Target, a hypervirulence associated protein TUDOR domain-containing protein from Gammaproteobacteria (possibly one domain of it): MRDRVRLNPGEELKLEGSRTKGPLGETEIDTYSVINKAGEVVGSVVHSDHTAIKGFKRTQTLVQKDAEGSVLVDKRW

Starting binder, a nanobody (VHH), numbered sequentially along the chain: QVQLVETGGGLVQPGGSLRLSCTASGFIDDGELTTWYRQAPGKQRELVAVINSDGDYTNYTDSVRGRFTISRDNTKNMVYLQMNSLKPEDTAVYYCNVTSNHSWGQGTQVTVSS

This is the structural model for those sequences.
């Protein structure tokens, strides 16, 4: 999923939370802050990863917001 | 999508305090970041403070660090912003949101003036 995140030079993702959903943990949800070189939070990312119980089809979603709360990335694959 | 409602704004003198509340009208997934933003007249909306779902990670924009405290009460499904030592520069409409949510509440007006 990192290949779909928009990072300016010096920005990094910091994992801030992780959760599984579903009785078999078939959905994983991870939330990141986007941190600049100065250590300031300048955005956020939420990533979900769902594996269907039957057939194991994988579906992912990604939402990234900038420091204004505007959506930079909103993708599903 | 989650509906968020911001409350607790008002008129306060410099040096005063307010506590803002963010109430969700739906389920907020564990792992979501909740962020307070503010928008002053004629300015872009800016990030103020962020908290994770467990409450053990917080961060702040530098202009409020040490004066504002973000916290949460998961039994009430609420997130708070305690604002102390308020300055006229803190005058803005304050919004809360979660990263996955694309819609915005109406916000709550904070006005710091003598």
């Amino acid at each position: 999923m990192r290949d779909r995140v928009r990072l300016n030079p010096g920005e990094e993702l910091k994992l801030e939370g992780s959760r599984t959903k579903g009785p078999l943990g078939e959905t994983e949800i991870d939330t990141y802050s986007v941190i600049n070189k100065a250590g300031e939070v300048v955005g956020s990312v939420v990533h979900s990863d769902h594996t269907a119980i039957k057939g194991f089809k994988r579906t992912q979603t990604l939402v990234q917001k900038d420091a204004e709360g505007s959506v930079l990335v909103d993708k599903r694959w | 999508q989650v509906q968020l409602v911001e409350t607790g704004g008002g008129l306060v003198q410099p040096g005063g305090s307010l506590r803002l509340s963010c109430t969700a009208s739906g389920f907020i997934d564990d792992g979501e970041l909740t962020t307070w933003y503010r928008q002053a007249p004629g300015k872009q909306r800016e990030l103020v403070a962020v908290i994770n779902s467990d409450g053990d990670y917080t961060n702040y924009t530098d202009s409020v660090r040490g004066r504002f405290t973000i916290s949460r009460d998961n039994t009430k499904n609420m997130v708070y912003l305690q604002m102390n030592s308020l300055k006229p520069e803190d005058t803005a409409v304050y919004y809360c949101n979660v990263t996955s949510n694309h819609s915005w509440g109406q916000g709550t007006q904070v006005t710091v003036s003598s």

The site lay mostly on the target's strands, with charged Glu16, Arg19, Lys21 and Lys65 alongside small polar residues and several valines, and extended to the loops at Glu40–Val41 and Ala67–Val71. The nanobody met it with all three CDRs and part of its framework. All structures and changes in binding were computed, not measured. Each variant was compared with the parent, the best design up to that point.

The first variant was G31S+N59H. The binder's Gly31, in CDR1, made a backbone hydrogen bond to target Thr31, and Asn59, in CDR2, rested on target Val41. With these substitutions, binding was predicted to weaken. Ser31 leaned on target Ile29 without the hydrogen bond, while His59 stayed on Val41. Binder Asp30 gained a salt bridge to target Lys21, but Leu33 and Val50 lost packing, suggesting a small shift in seating.

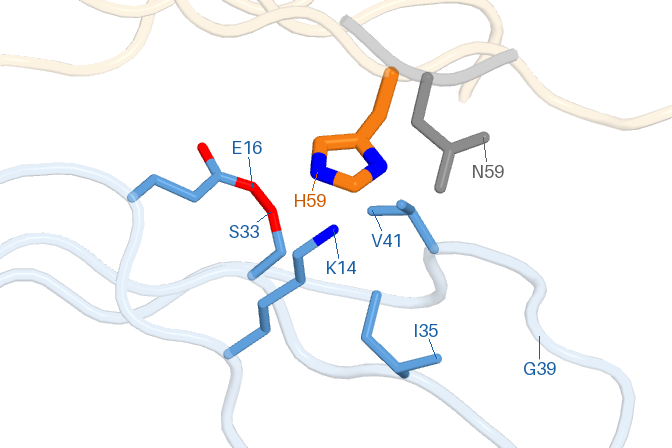
N59H near target Glu16 and Val41, with the old side chain gray, the new one orange and target residues blue. The close-ups each come from a single predicted structure, whose polar contacts are dashed; the discussion ignores those that don't recur across predictions.

G31I+S100D replaced the same glycine and CDR3 Ser100, which grazed target Val46. Given this pair, the binder was expected to bind far worse. It could not be placed reliably on the target. A branched side chain may have crowded CDR1, or a carboxylate may have been unwelcome beside valine.

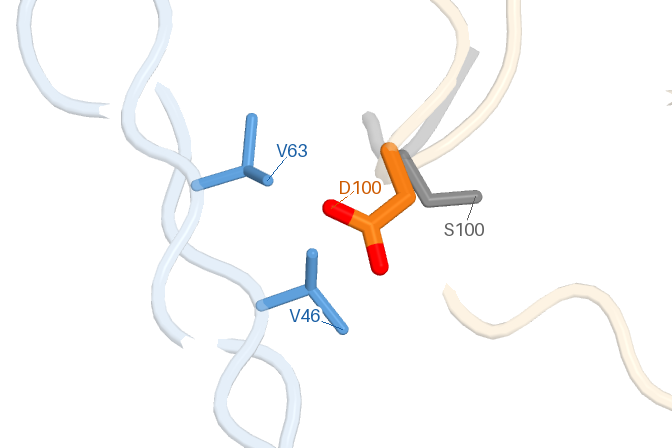
S100D overlaid on the parent's pose, near target Val46 and Val63.

L33M+N97K changed CDR1 Leu33, which lay against target Glu16, Thr31 and Ser33, and CDR3 Asn97, at the fringe of target Lys65. The pair sharply reduced predicted binding and left the binding mode uncertain. Lys97 could have repelled Lys65, and flexible methionine may have filled leucine's place poorly.

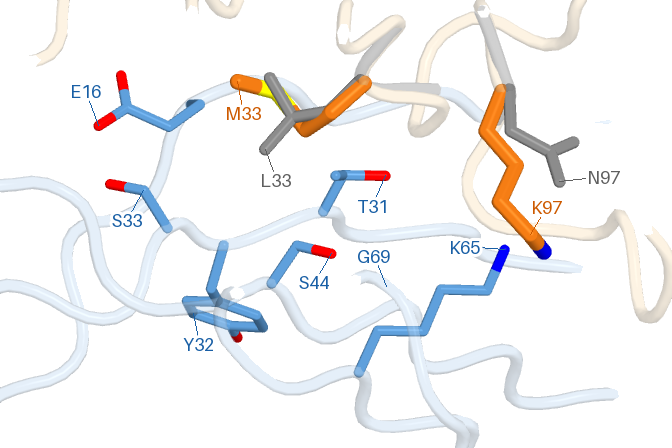
L33M+N97K overlaid on the parent's pose, near target Glu16, Thr31 and Lys65.

G31E+N97W put larger residues at the binder positions beside target Thr31 and Lys65. Predicted affinity fell steeply, and no dependable complex emerged. Either side chain may have been too big for its space.

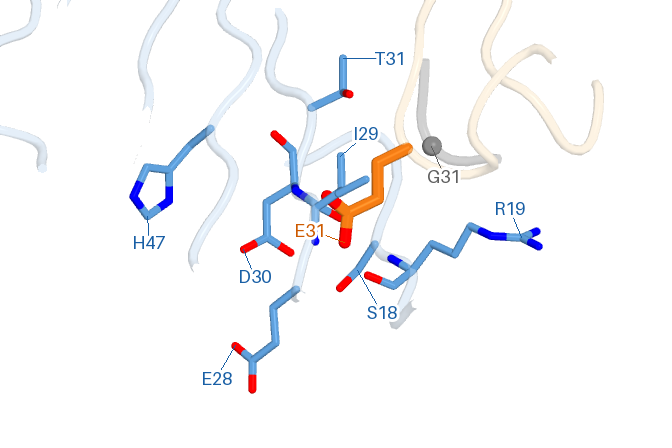
G31E overlaid on the parent's pose, near target Arg19, Ile29 and Thr31.

E32G+T99A trimmed CDR1 Glu32, which brushed target Thr31 and Val46, and CDR3 Thr99. The threonine hydrogen-bonded to target Ser44, lay along Ser44–Val46 and bonded to Lys65 through its backbone. For predicted binding, the pair was very harmful, with no settled pose. Alanine lacks threonine's hydroxyl and branching, a plausible cost, though glycine could also have loosened CDR1.

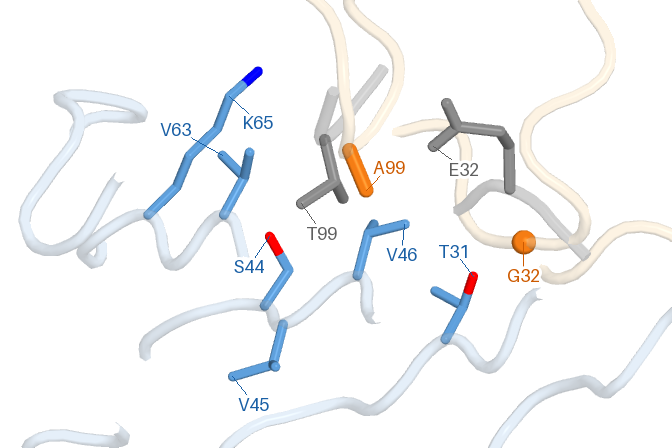
E32G+T99A near target Thr31, Ser44 and Val46.

G31A+L33N altered two binder residues that both touched target Thr31. Once it was introduced, modelled binding weakened greatly and the pose became unreliable. Asparagine probably could not replace leucine's nonpolar surface, and even a methyl at position 31 may have strained the loop.

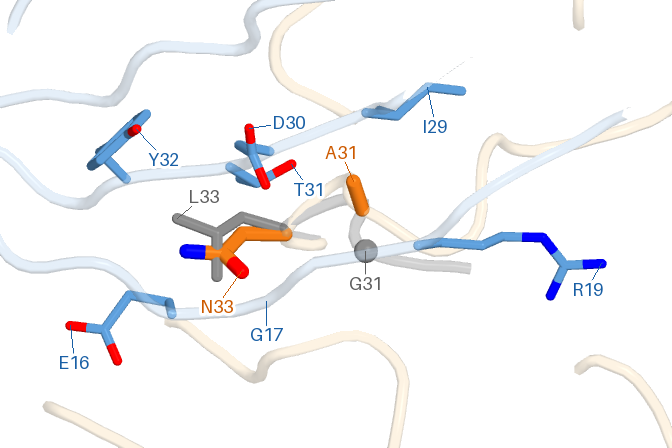
G31A+L33N overlaid on the parent's pose, near target Glu16, Ile29 and Thr31.

In N52D+H102F, the outgoing CDR2 Asn52 bonded to the backbone of target Glu16, while CDR3 His102 covered target Val63 and Val71 and bonded to Asp74. This binder was predicted to bind much worse and had no trustworthy placement. Both substitutions removed hydrogen-bond donors, and Asp52 brought negative charge toward Glu16, either of which might explain the loss.

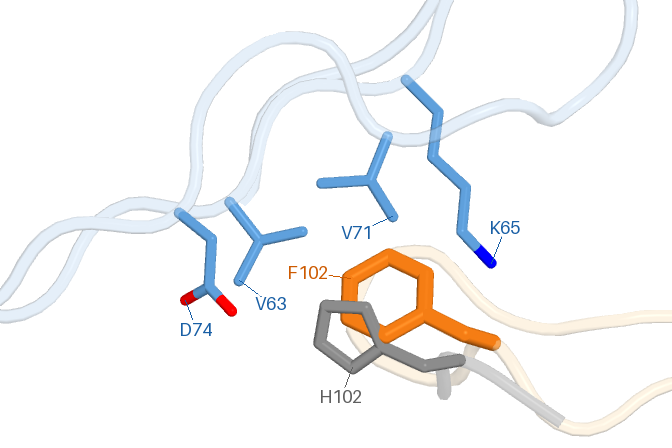
H102F overlaid on the parent's pose, near target Val63, Val71 and Asp74.

D30Q+N97Y replaced CDR1 Asp30, salt-bridged to target Arg19, and Asn97, beside target Lys65. It cut predicted binding severely, leaving the interface undefined. Neutral glutamine cannot form that salt bridge, and tyrosine may have been too bulky.

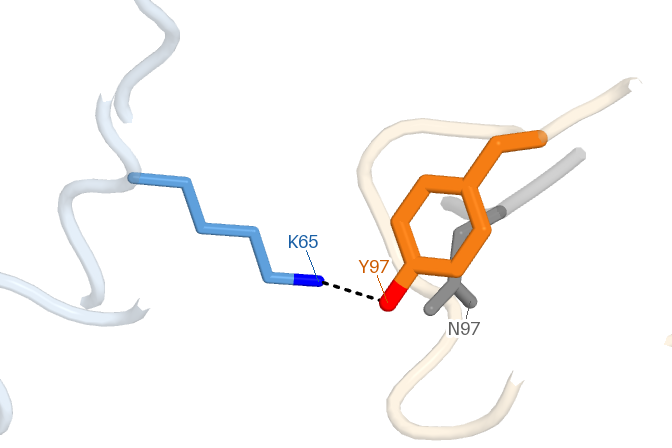
N97Y beside target Lys65.

D29S+V50P changed CDR1 Asp29, which paired with target Lys21 and touched Ile29, and CDR2 Val50, which sat on target Val41. Predicted affinity went down. Ser29 held no lasting contact, whereas Pro50 still reached Val41. The missing salt bridge was a likely cost, but binder Tyr57 also lost its hydrogen bond to target Glu16, perhaps because proline distorted the strand.

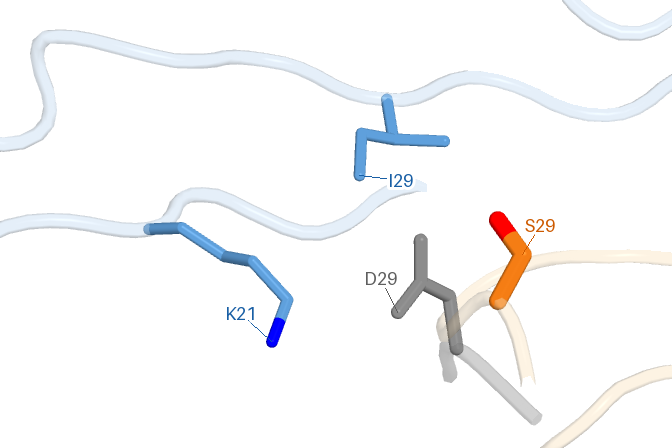
D29S near target Lys21 and Ile29.

F27L+Y57N replaced CDR1 Phe27, which had no persistent target contact, and CDR2 Tyr57, which lay against and hydrogen-bonded to target Glu16. The modelled effect on binding was strongly harmful, and the pose was uncertain. Asparagine may have been too short to cover Glu16, or leucine may have supported CDR1 less well.

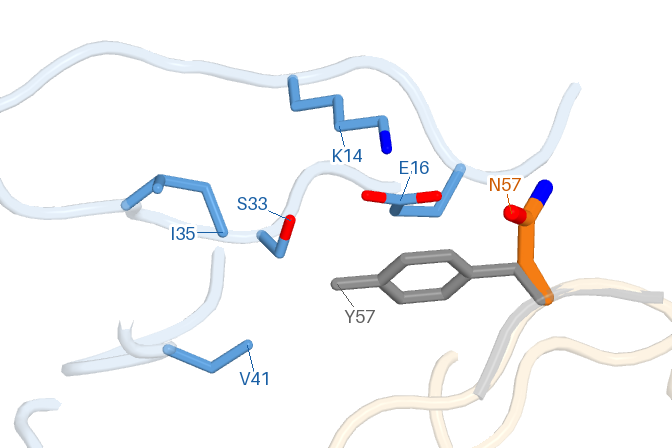
Y57N overlaid on the parent's pose, near target Glu16 and Ser33.

E32D+N59H shortened the binder's acid near target Thr31 and Val46 and revisited Asn59, on target Val41. With these substitutions, binding was predicted to improve, and the variant became the parent. Asp32 still made only light contact, but His59 now touched Glu40 and Val41 and bonded to the Val41 backbone. Leu33 and Val50 lost packing as in the first variant, which shared N59H. That contrast suggested that the CDR1 partner decided the outcome.

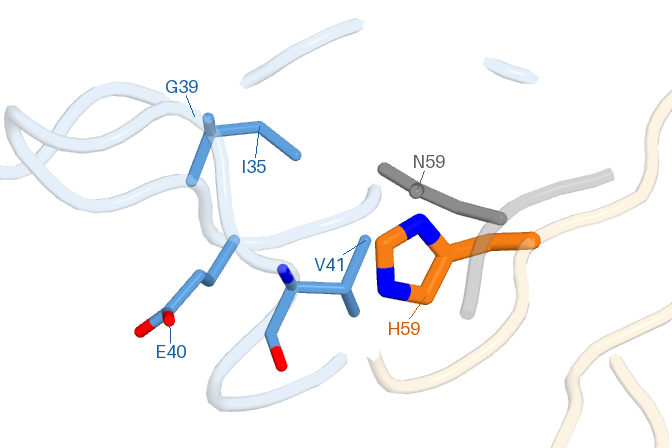
N59H near target Glu40 and Val41.

Y57L+T99W replaced Tyr57, now bonded to target Glu16 and Ser33, and Thr99, on target Ser44–Val46. Given both, the binder was expected to bind far worse. Leu57 scarcely reached Glu16. Trp99 lay toward target Thr31, Ser33 and Val41, giving up the Ser44 hydrogen bond and the Val45 and Val46 contacts. Binder Asn52 and Val98 lost hydrogen bonds too, so the large ring may have wedged the interface open.

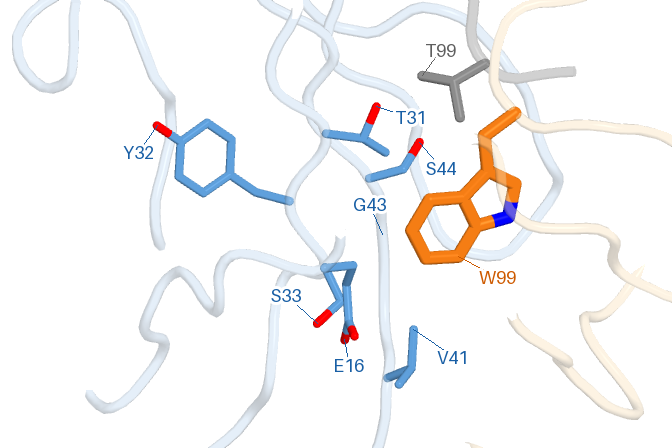
T99W near target Thr31, Ser33, Val41 and Ser44.

Y57K+H59A replaced the same tyrosine and His59, which lay on target Glu40 and Val41. The pair boosted predicted binding and was carried forward. Lys57 rested against Glu16, Ala59 kept contact with Val41, and binder Thr99 reached target Val63. Tyrosine's and histidine's hydrogen bonds were thus dispensable here. Lysine's length and positive charge may have suited Glu16, although no salt bridge appeared.

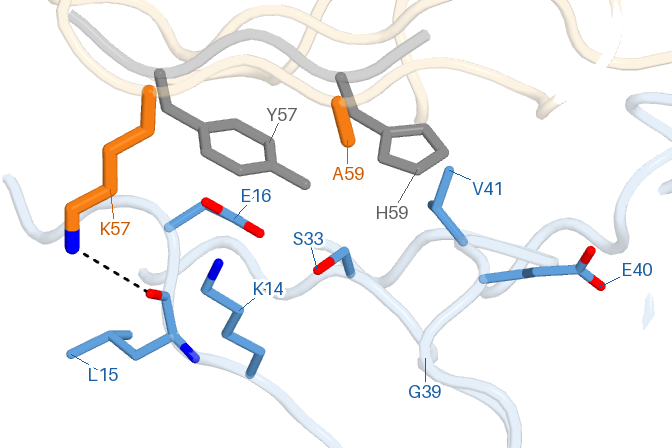
Y57K+H59A near target Glu16, Glu40 and Val41.

D32H+T99F put rings in place of Asp32, now against target Val46, and Thr99, which also touched that valine. Predicted affinity dropped a long way, with no credible pose. The two rings may have competed for room around Val46, and phenylalanine had no hydroxyl for target Ser44.

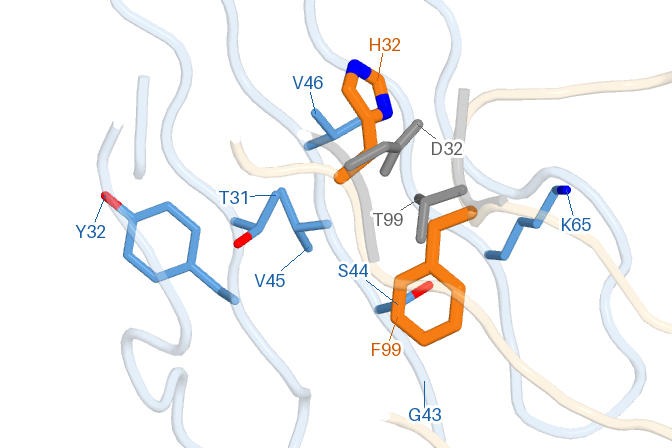
D32H+T99F overlaid on the parent's pose, near target Thr31, Ser44 and Val46.

D30Y+A59E changed Asp30, held to target Arg19 by a salt bridge and a backbone hydrogen bond, and Ala59, on target Val41. For computed binding this was very damaging, and the placement was unresolved. It removed an acid from a basic patch and added one near target Glu40, both probably unfavorable.

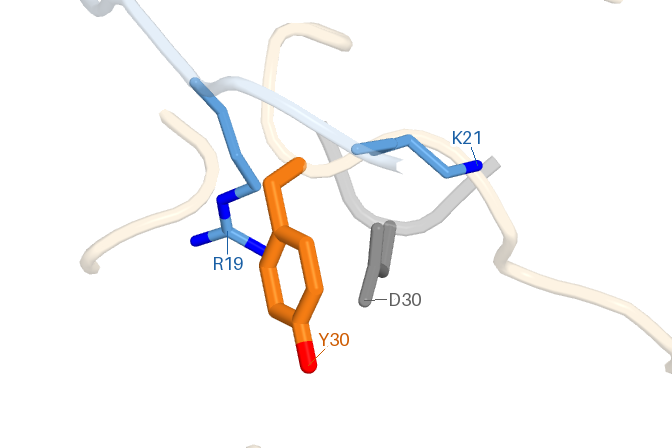
D30Y overlaid on the parent's pose, near target Arg19 and Lys21.

L33Q+N97K returned to Leu33, on target Glu16 and Thr31, and Asn97, near target Lys65. When it was introduced, modelled binding weakened drastically and no stable arrangement was found. Both variants containing Lys97 fared this way, consistent with charge repulsion, but both also lacked Leu33.

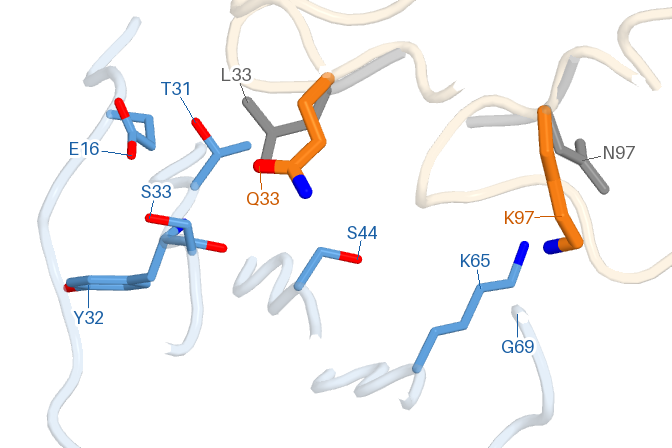
L33Q+N97K overlaid on the parent's pose, near target Glu16, Thr31 and Lys65.

D32W+T99Y again enlarged the binder residues flanking target Val46. This binder was predicted to bind much worse, without a dependable pose. Tyrosine supplied a hydroxyl, but much farther from the backbone than threonine's, and crowding again seemed likely.

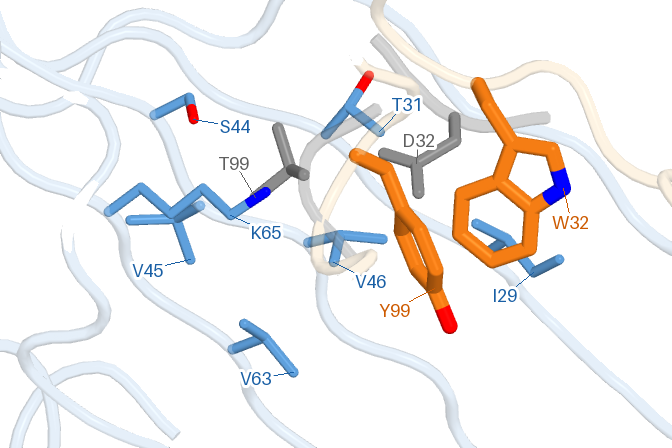
D32W+T99Y overlaid on the parent's pose, near target Thr31, Ser44 and Val46.

G31S+D32E changed Gly31, by now only skimming target Arg19, Ile29 and Thr31, and Asp32, on target Val46. It greatly reduced predicted binding. Ser31 gained packing and a backbone hydrogen bond to Thr31, but Glu32 drew back from Val46 and binder Thr99 lost target Val63. These modest changes did not explain the size of the drop.

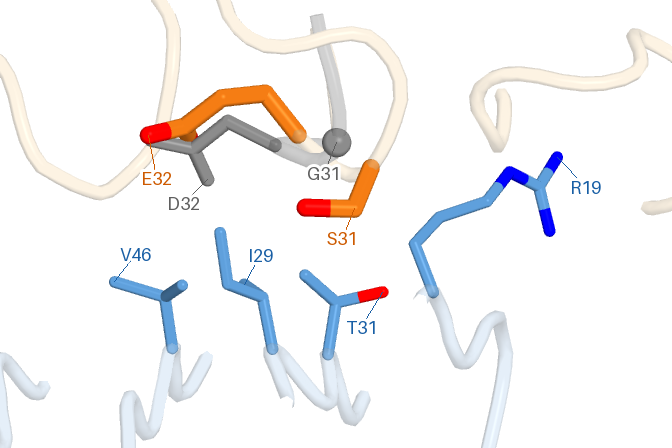
G31S+D32E near target Arg19, Ile29, Thr31 and Val46.

F27Y+V50I altered Phe27, still without a steady target contact, and Val50, now only grazing target Val41. Predicted affinity went up, and both substitutions were kept. Ile50 settled against Val41, its extra carbon probably closing a small hydrophobic gap. Tyr27 made no lasting contact, though an effect on CDR1 shape could not be excluded.

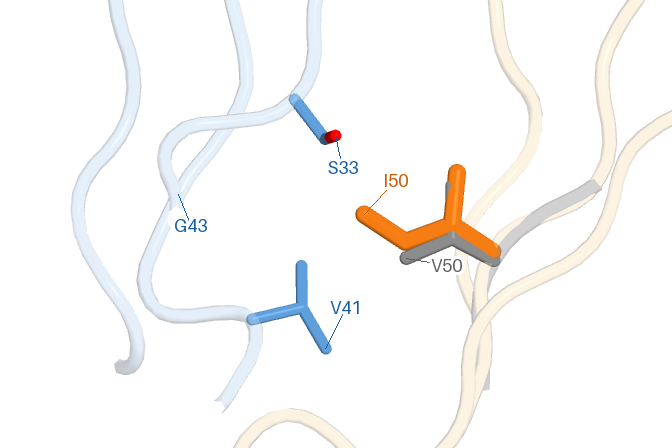
V50I near target Ser33, Val41 and Gly43.

That variant was the best overall. It carried F27Y+E32D+V50I+Y57K+N59A, had a confidently modelled interface and was predicted to bind far better than the starting nanobody.

Final binder: QVQLVETGGGLVQPGGSLRLSCTASGYIDDGDLTTWYRQAPGKQRELVAIINSDGDKTAYTDSVRGRFTISRDNTKNMVYLQMNSLKPEDTAVYYCNVTSNHSWGQGTQVTVSS

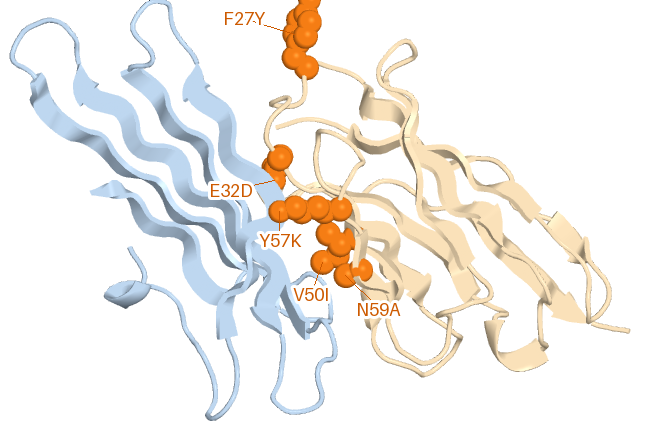
The final complex, with the target pale blue, the binder pale orange and side chains that differ from the start as orange spheres.

The predictions favored acids at binder positions 29, 30 and 54, facing target Arg19 and Lys21, with Gly31, a short Asp32 and a nonpolar Leu33 completing the CDR1 contact. Around target Glu16 they favored the donor Asn52 and a long Lys57, and on Val41, hydrophobic Ile50 with small Ala59. In CDR3, compact Thr99 combined a hydrogen bond to target Ser44 with valine packing, His102 covered Val63 and Val71 while bonding to Asp74, and the backbone held Lys65. Framework Tyr37, Gln44, Arg45, Leu47 and Trp104 gripped target Ala67–Gly69 but were never varied.

Substitutions always came in pairs, so these preferences remained inferences. The predictions argued against any side chain at binder position 31, rings at 32 or 99, replacing Leu33, bulk or positive charge at 97, removing the acids at 29 and 30, and adding acids near target Glu16 or Glu40.